A tyrosine stands out in the binding site on the skeletal muscle isoform of myosin light chain 3. It lay against a cluster of leucines and phenylalanines from the third helix of a 93-residue minibinder, which was the starting design for the variants below.

Target sequence: TEFSADQIEDFKEAFGLFDRIGDSQVAFNQVADIMRALGQNPTNKDVTKILGNPSADDMANKRLNFDAFLPMLKEVDALPKGTYDDYVEGLRVFDKEGNGTVMGAELRIVLSTLGEKMTEPEIDALMAGQEDEGSVHYEAFVKHIMSV

Starting binder: SEEEIEEAANLRMVRKILRASRRLLRLAEMRDDEDSRKLKKKLEKLIRELREMEKNNGTSEEVEKARMKFIEYFLEFLFNPLLKSYLYRNGVH

Predicted structure:
Amino acid sequence: TEFSADQIEDFKEAFGLFDRIGDSQVAFNQVADIMRALGQNPTNKDVTKILGNPSADDMANKRLNFDAFLPMLKEVDALPKGTYDDYVEGLRVFDKEGNGTVMGAELRIVLSTLGEKMTEPEIDALMAGQEDEGSVHYEAFVKHIMSV
Amino acid sequence: SEEEIEEAANLRMVRKILRASRRLLRLAEMRDDEDSRKLKKKLEKLIRELREMEKNNGTSEEVEKARMKFIEYFLEFLFNPLLKSYLYRNGVH
């Protein structure tokens, strides 16, 4: 079985922290963040599909309880995950010189402009303590990001 | 010569992008959704272009375009989701 009883109790406790109105439910638009809090890395599309491709109105207004949430978490947990090597090999493409680093300025530009844009506070939080004279040692960076 | 040095650097980058693209393609192939199928098609095309650059000494301009395509695919599909989860766990939204 995928989850132990202890894990399920921990998940239920975490789920309850997202219940703003006290009805033992959470909004559809909270589901992705709850999964992220529980150590999963779904895309927004993953979550949208798992929720049944709800309308924008349903995303904002529809709610679900833990018994409905847990199978969804199991679906995300079963999706193929990136490994440390997958992330590092991707970052090697940033490293034109082959020296194990990426310029922090380049990483900031890429994160702020490509894909789902990150805000400056988000980028600052990611980069905090990770730049050594303007460069990011990306193997160490990935280990840091992947650690809990 | 300077030309040979540049061609060697381009070839090293092409090989990096190929290796990373093949890894990302394998991850996309393990999934059965429309966005993953679109990504698979894009990666297959990129890999074909990179193999031609490997055989025919792709120009620095061609290599850089391929690099930027890969970076976009890598961020959207794999790296941004990891970063968003890290940010959430560390109190940044």

Every structure and binding effect described here was predicted by computation, and none was measured. Each variant was made from the current lead, meaning the best design up to that point.

## Variant 1: R67S

In helix 3, binder R67 hydrogen-bonded to the backbone of target V93 and F94 and formed a salt bridge with E106, but also lay near the like-charged K96. With serine there, computed binding stayed about level, and the starting design remained the lead. Serine only grazed target V93. Relief of the repulsion may have offset the lost bonds.

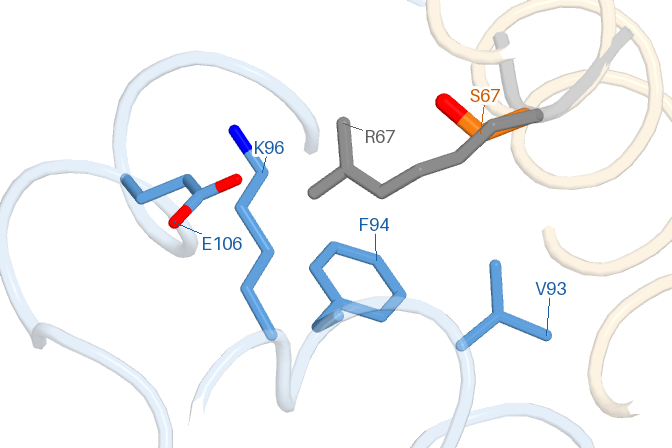
R67S, with the old side chain in gray, the new one in orange, and target V93, F94, K96 and E106 in blue. Here and below, any dashes link polar atoms that lie close in one sampled model; the description keeps to bonds found in a majority of the models.

## Variant 2: R23Q

Binder R23, in helix 1, rested on target D85, D86 and E89, forming a salt bridge with D86. Glutamine made no real difference to computed binding and was not kept. It hydrogen-bonded to target D86 and still touched E89, so a neutral polar partner apparently sufficed.

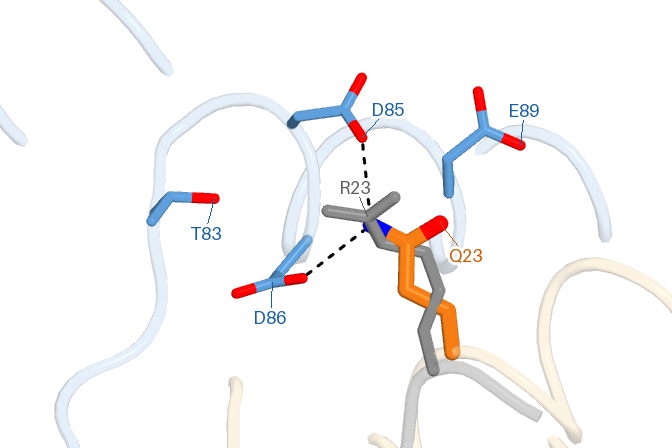
R23Q beside target D85, D86 and E89.

## Variant 3: K16R

The lysine at binder position 16, in helix 1, donated a hydrogen bond to the backbone of target D95. Computed binding held steady with arginine, and the lead stood. Arginine kept that bond and added contact with target R92, while binder R67 lost its salt bridge, perhaps an even trade.

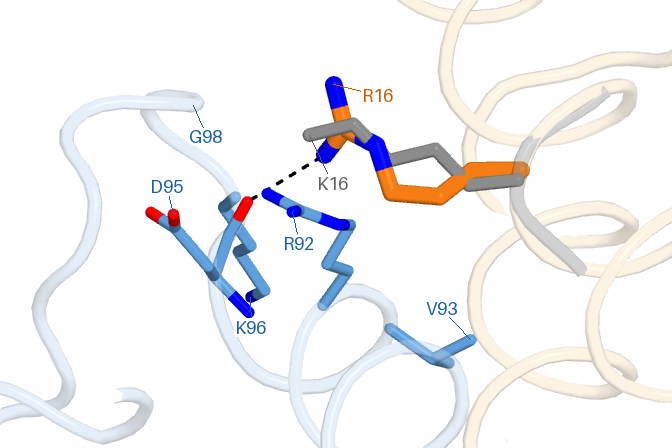
K16R near target R92, D95 and K96.

## Variant 4: F74W and Y86F

Two aromatic residues of helix 3 changed together. Binder F74 lay against target Y87, the tyrosine introduced above, along with G90, L91 and F94. Binder Y86 touched target L126, H144 and I145, hydrogen-bonding to H144. Computed binding was essentially unchanged, and neither replacement was retained. Both new rings kept the same packing partners, which may have mattered more than the bond lost with the hydroxyl.

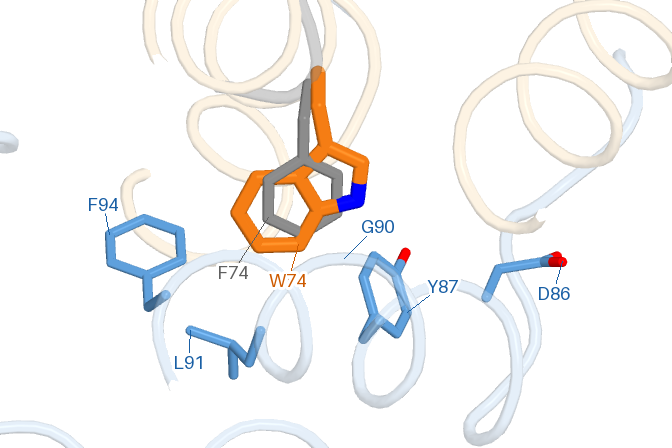
F74W among target Y87, G90, L91 and F94.

## Variant 5: L78V

Binder L78, in helix 3, contacted target D86 and Y87. Shortening it to valine left computed binding about where it was, and leucine stayed. Valine still reached target Y87, suggesting that the lost contact with the aspartate contributed little.

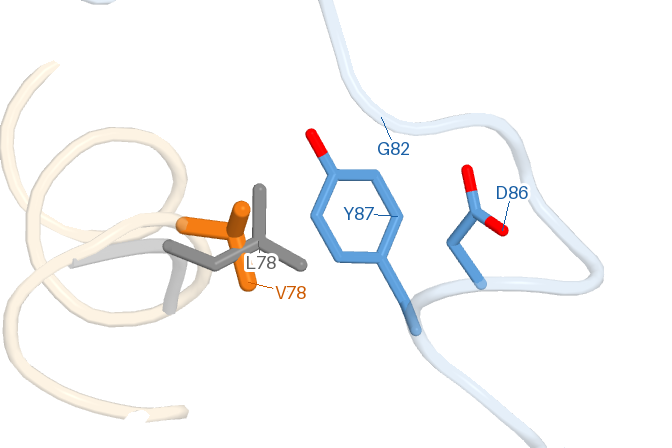
L78V next to target G82, D86 and Y87.

## Variant 6: V92I

In the binder's terminal loop, V92 sat against target E122 and A125. Isoleucine had no appreciable effect on computed binding and was set aside. Although larger, it packed only against target E122, so its extra carbon seemed to find nothing useful to fill.

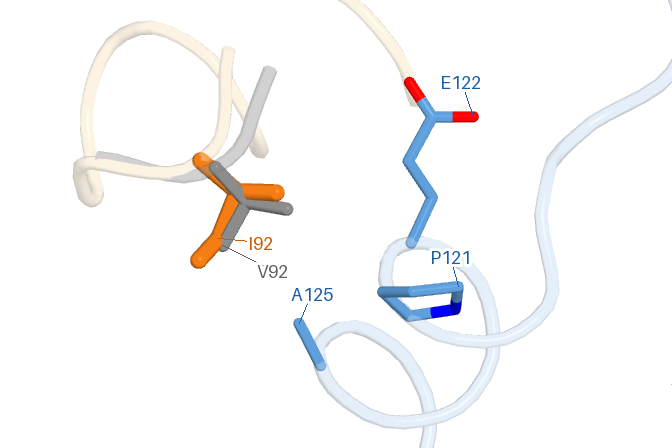
V92I with target P121, E122 and A125.

## Variant 7: I17V

Binder I17 made a hydrophobic contact from helix 1 to target V93. Computed binding scarcely moved with valine, leaving the lead unchanged. The smaller side chain preserved the contact, which probably explains the tolerance.

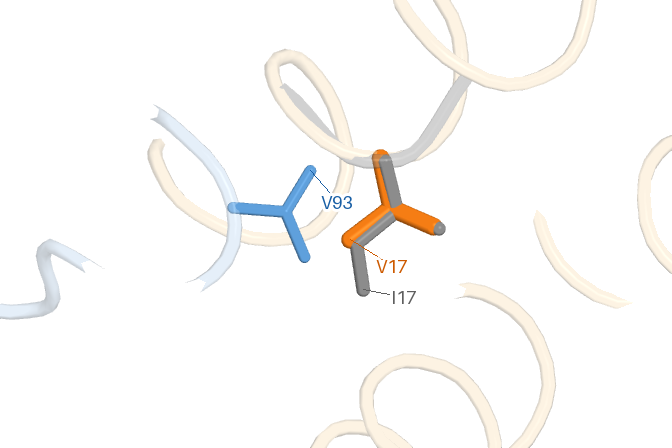
I17V facing target V93.

## Variant 8: E72D and N80T

Both of these helix 3 residues were loosely engaged. Binder E72 brushed target L114, while binder N80 skimmed target L111, L114, G115, E116 and M118. Computed binding went up, and this variant became the current lead.

Aspartate settled against target L114 and hydrogen-bonded to the G115 backbone, and threonine packed against target E116 and M118. Nearby, binder I71 reached target L114, and binder K84 gained a salt bridge to target E116. The compact side chains may have let the helix fit this target loop more closely, though neither can be credited alone.

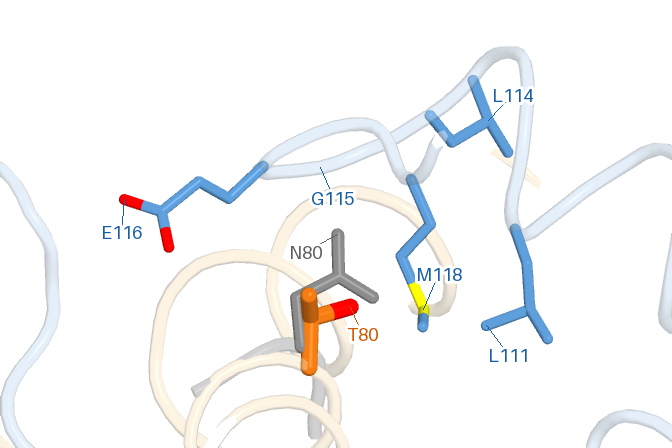
N80T alongside target L114, G115, E116 and M118.

## Variant 9: R31K and F74Y

Binder R31, in a loop, formed a salt bridge with target D46 and touched L79 and P80. Binder F74 occupied the patch between target Y87 and F94. The pair gave about the same computed binding as the current lead and was dropped. Lysine reproduced the arginine's contacts, and tyrosine kept the ring's packing. Its added hydrogen bond to the target Y87 backbone brought no evident net benefit.

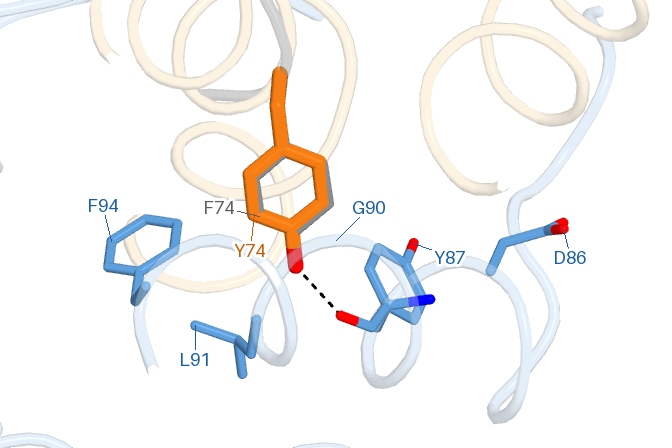
F74Y among target Y87, G90, L91 and F94.

## Variant 10: M68V

Binder M68, in helix 3, made only glancing contact with target V110 and L114. Computed binding was similar with valine, so methionine remained. Valine just brushed target L114, consistent with a position at the margin of the interface.

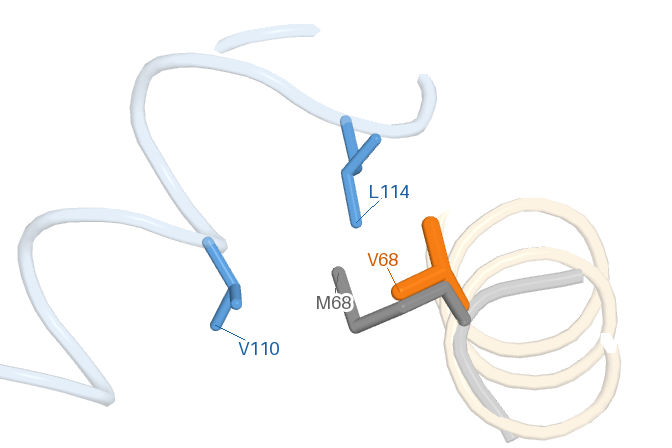
M68V near target V110 and L114.

## Variant 11: P81F and R89L

In helix 3, binder P81 rested on target N41 and T43, and binder R89 hydrogen-bonded to the backbone of target V148. Computed binding went down, and both replacements were discarded.

Phenylalanine added contacts with target P42 and E116, but binder K84 lost its salt bridge to that glutamate. Leucine touched target V148 without the hydrogen bond. Either a bulky ring in polar surroundings or the missing bond could have caused the decline.

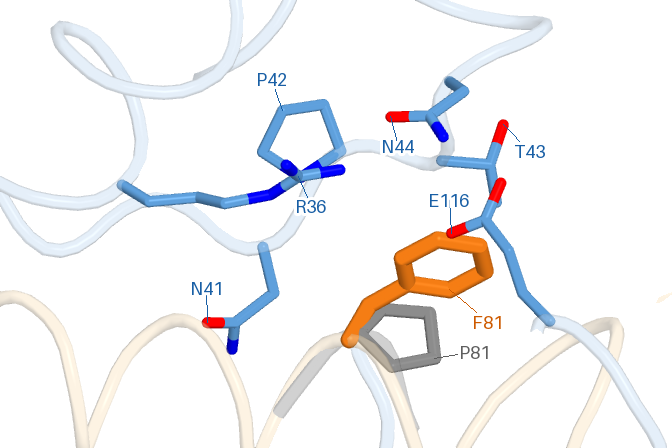
P81F with target N41, P42, T43 and E116.

## Variant 12: L78S

Binder L78, which lay against target D86 and Y87, was this time replaced by a small polar residue. No clear change in computed binding followed, and the lead was retained. Serine hardly reached target Y87. Together with the valine result, this suggested that a large hydrophobic side chain was dispensable here.

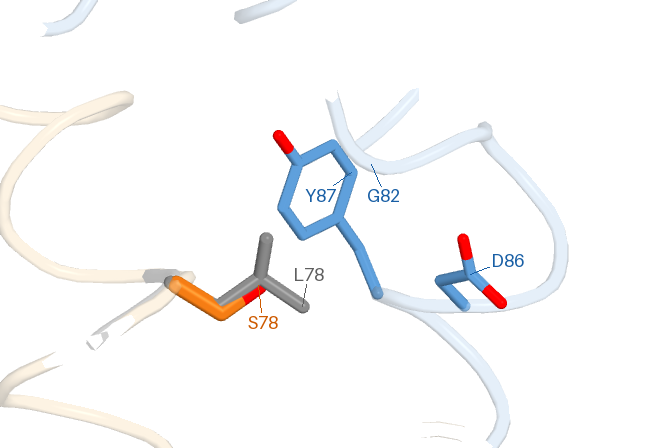
L78S next to target G82, D86 and Y87.

## Variant 13: I71L and F74H

Binder I71 touched target F94, V110 and L114. One helical turn away, binder F74 met target Y87, G90, L91 and F94. Replacing both sent computed binding down, and the variant was rejected.

Leucine contacted target V93 and F94, giving up V110 and L114, while histidine retained only G90. Since variants with tryptophan or tyrosine were tolerated, position 74 probably needed a larger, less polar ring than histidine's. The leucine may also have contributed.

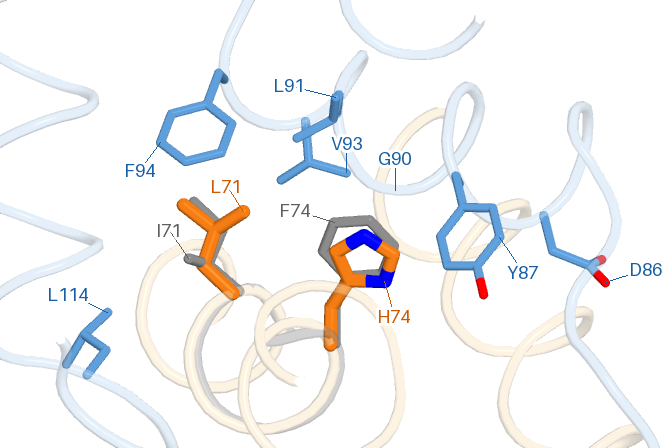
F74H and I71L amid target Y87, G90, V93, F94 and L114.

## Variant 14: L82F

In the current lead, L82 of binder helix 3 contacted target Y87 and I145. With phenylalanine, computed binding went up, and the replacement joined E72D and N80T in a new lead. The ring kept both partners and extended to target V142 and M146. As the only replacement, it accounted for the gain, probably by covering this hydrophobic surface more fully.

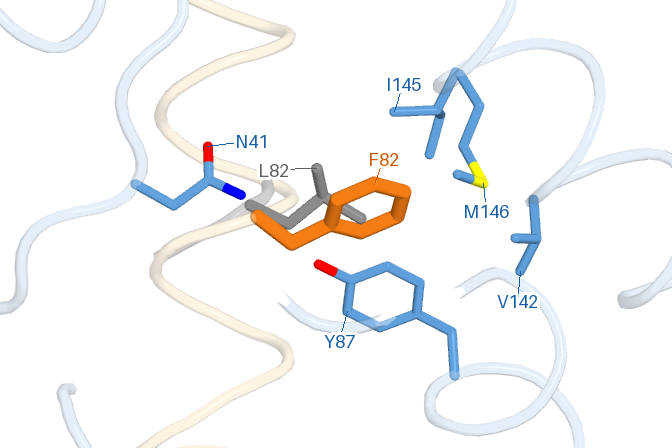
L82F beside target Y87, V142, I145 and M146.

## Variant 15: L27S and P81R

Binder L27, in helix 1, leaned on target D86, and binder P81 on target N41 and T43. Computed binding went down sharply, and neither change was carried forward.

Serine nearly lost touch with target D86. Arginine kept contact with target T43 and formed a salt bridge with D46, while binder R31 lost its own bridge to that aspartate. The new ion pair may simply have displaced an old one. Both variants lacking P81 fared worse, hinting that compact proline suited this spot, but each carried a second replacement.

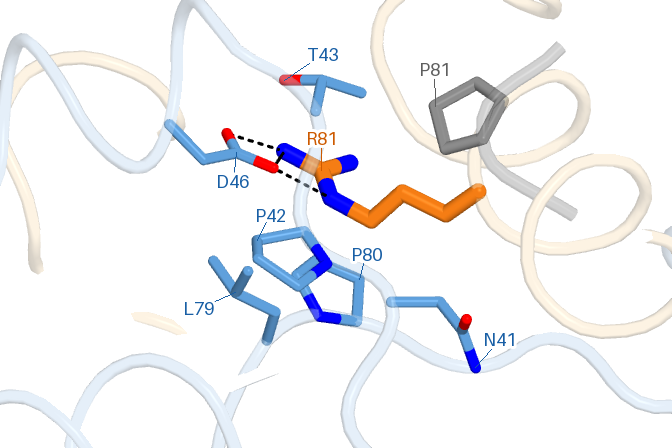
P81R near target N41, T43 and D46.

## Variant 16: D72E and K84Y

Binder D72 touched target L114 and bonded to the G115 backbone. Binder K84, also in helix 3, formed a salt bridge with target E116 while lying against the like-charged R36. The result was a large drop in computed binding, so the lead stood.

The restored glutamate again only grazed target L114. Tyrosine touched target M118 and hydrogen-bonded to E122, but could not supply the salt bridge. Both replacements removed bonds to the same target loop, a plausible cause that cannot be apportioned between them.

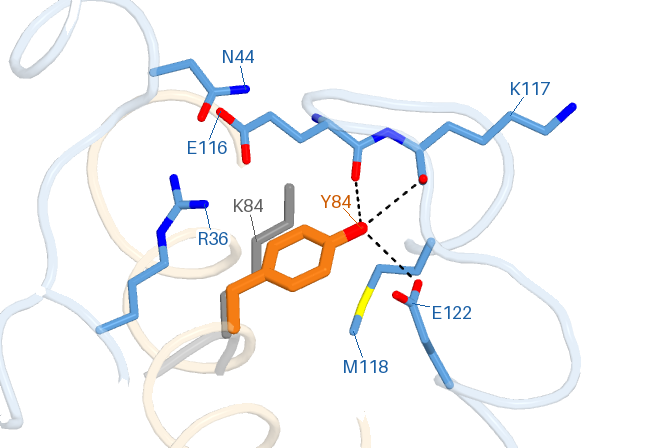
K84Y with target R36, E116, M118 and E122.

## Variant 17: K16Q

Binder K16 still hydrogen-bonded to the backbone of target D95. Glutamine left computed binding roughly the same and was not adopted. It bonded instead to the side chain and backbone of target E89 and touched R92 and V93. As the arginine variant also suggested, different polar arrangements seemed to serve equally well here.

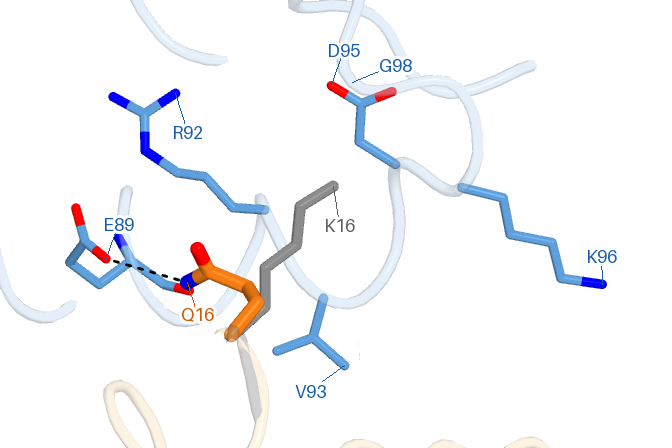
K16Q near target E89, R92, V93 and D95.

## Variant 18: F82L and Y88F

Binder F82 covered target Y87, V142, I145 and M146. Further along helix 3, binder Y88 touched target D33, R36 and A37, with a hydrogen bond to D33. Computed binding went down, and the current lead was kept.

Leucine gave up target V142 and M146, while the new phenylalanine reached target F18 but lost the hydrogen bond. Undoing the earlier gain at position 82 could explain the decline, leaving the effect of Y88F uncertain.

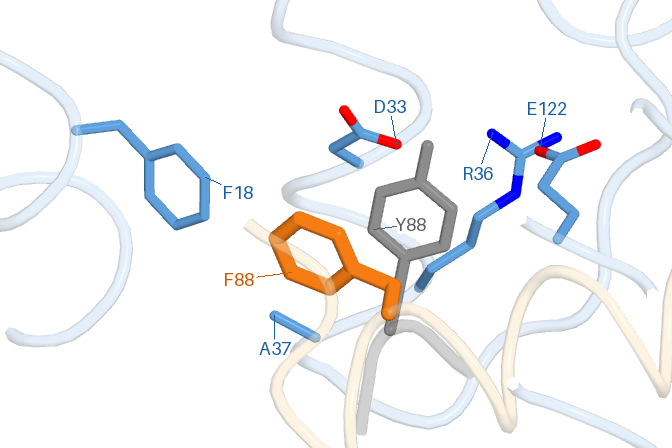
Y88F among target F18, D33, R36 and A37.

## The resulting design

The best design was variant 14, carrying E72D, N80T and L82F. Its computed binding was far above that of the starting design, and its interface was predicted with confidence.

Final binder: SEEEIEEAANLRMVRKILRASRRLLRLAEMRDDEDSRKLKKKLEKLIRELREMEKNNGTSEEVEKARMKFIDYFLEFLFTPFLKSYLYRNGVH

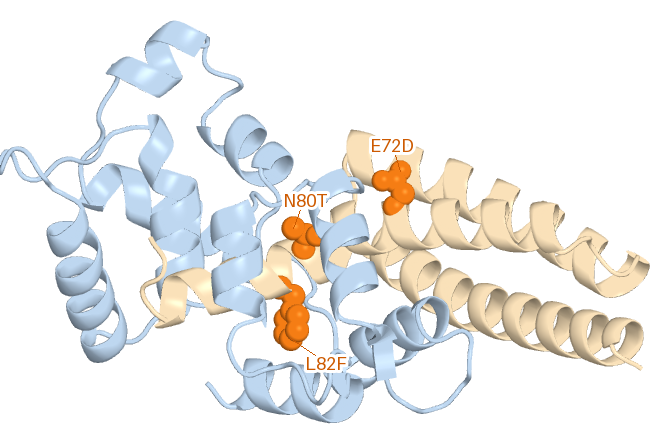
The whole final complex, with the target in pale blue, the binder in pale orange, and the side chains changed by E72D, N80T and L82F as orange spheres.

## What this target wants from a binder

The predictions favored a helix that covered the target's hydrophobic surfaces while fitting closely against its loop from L114 to M118. The clearest preference was for phenylalanine over leucine at binder position 82, spanning target Y87, V142, I145 and M146. Along the loop, the compact binder residues D72 and T80 were favored as a pair, with binder K84 supplying a positive charge to target E116. Binder position 74 appeared to need a large aromatic ring. Binder L75, F79, L83 and L87 supplied further hydrophobic packing, although they were never varied.

The predictions were largely indifferent to the replacements tried at binder positions 16, 17, 23, 67, 68, 78 and 92. They disfavored variants that put a bulky residue in place of binder P81, thinned the packing at binder positions 71 and 74, or removed the bonds made by binder D72 and K84. Those cautions all came from paired replacements, so they apply most firmly to the combinations tested.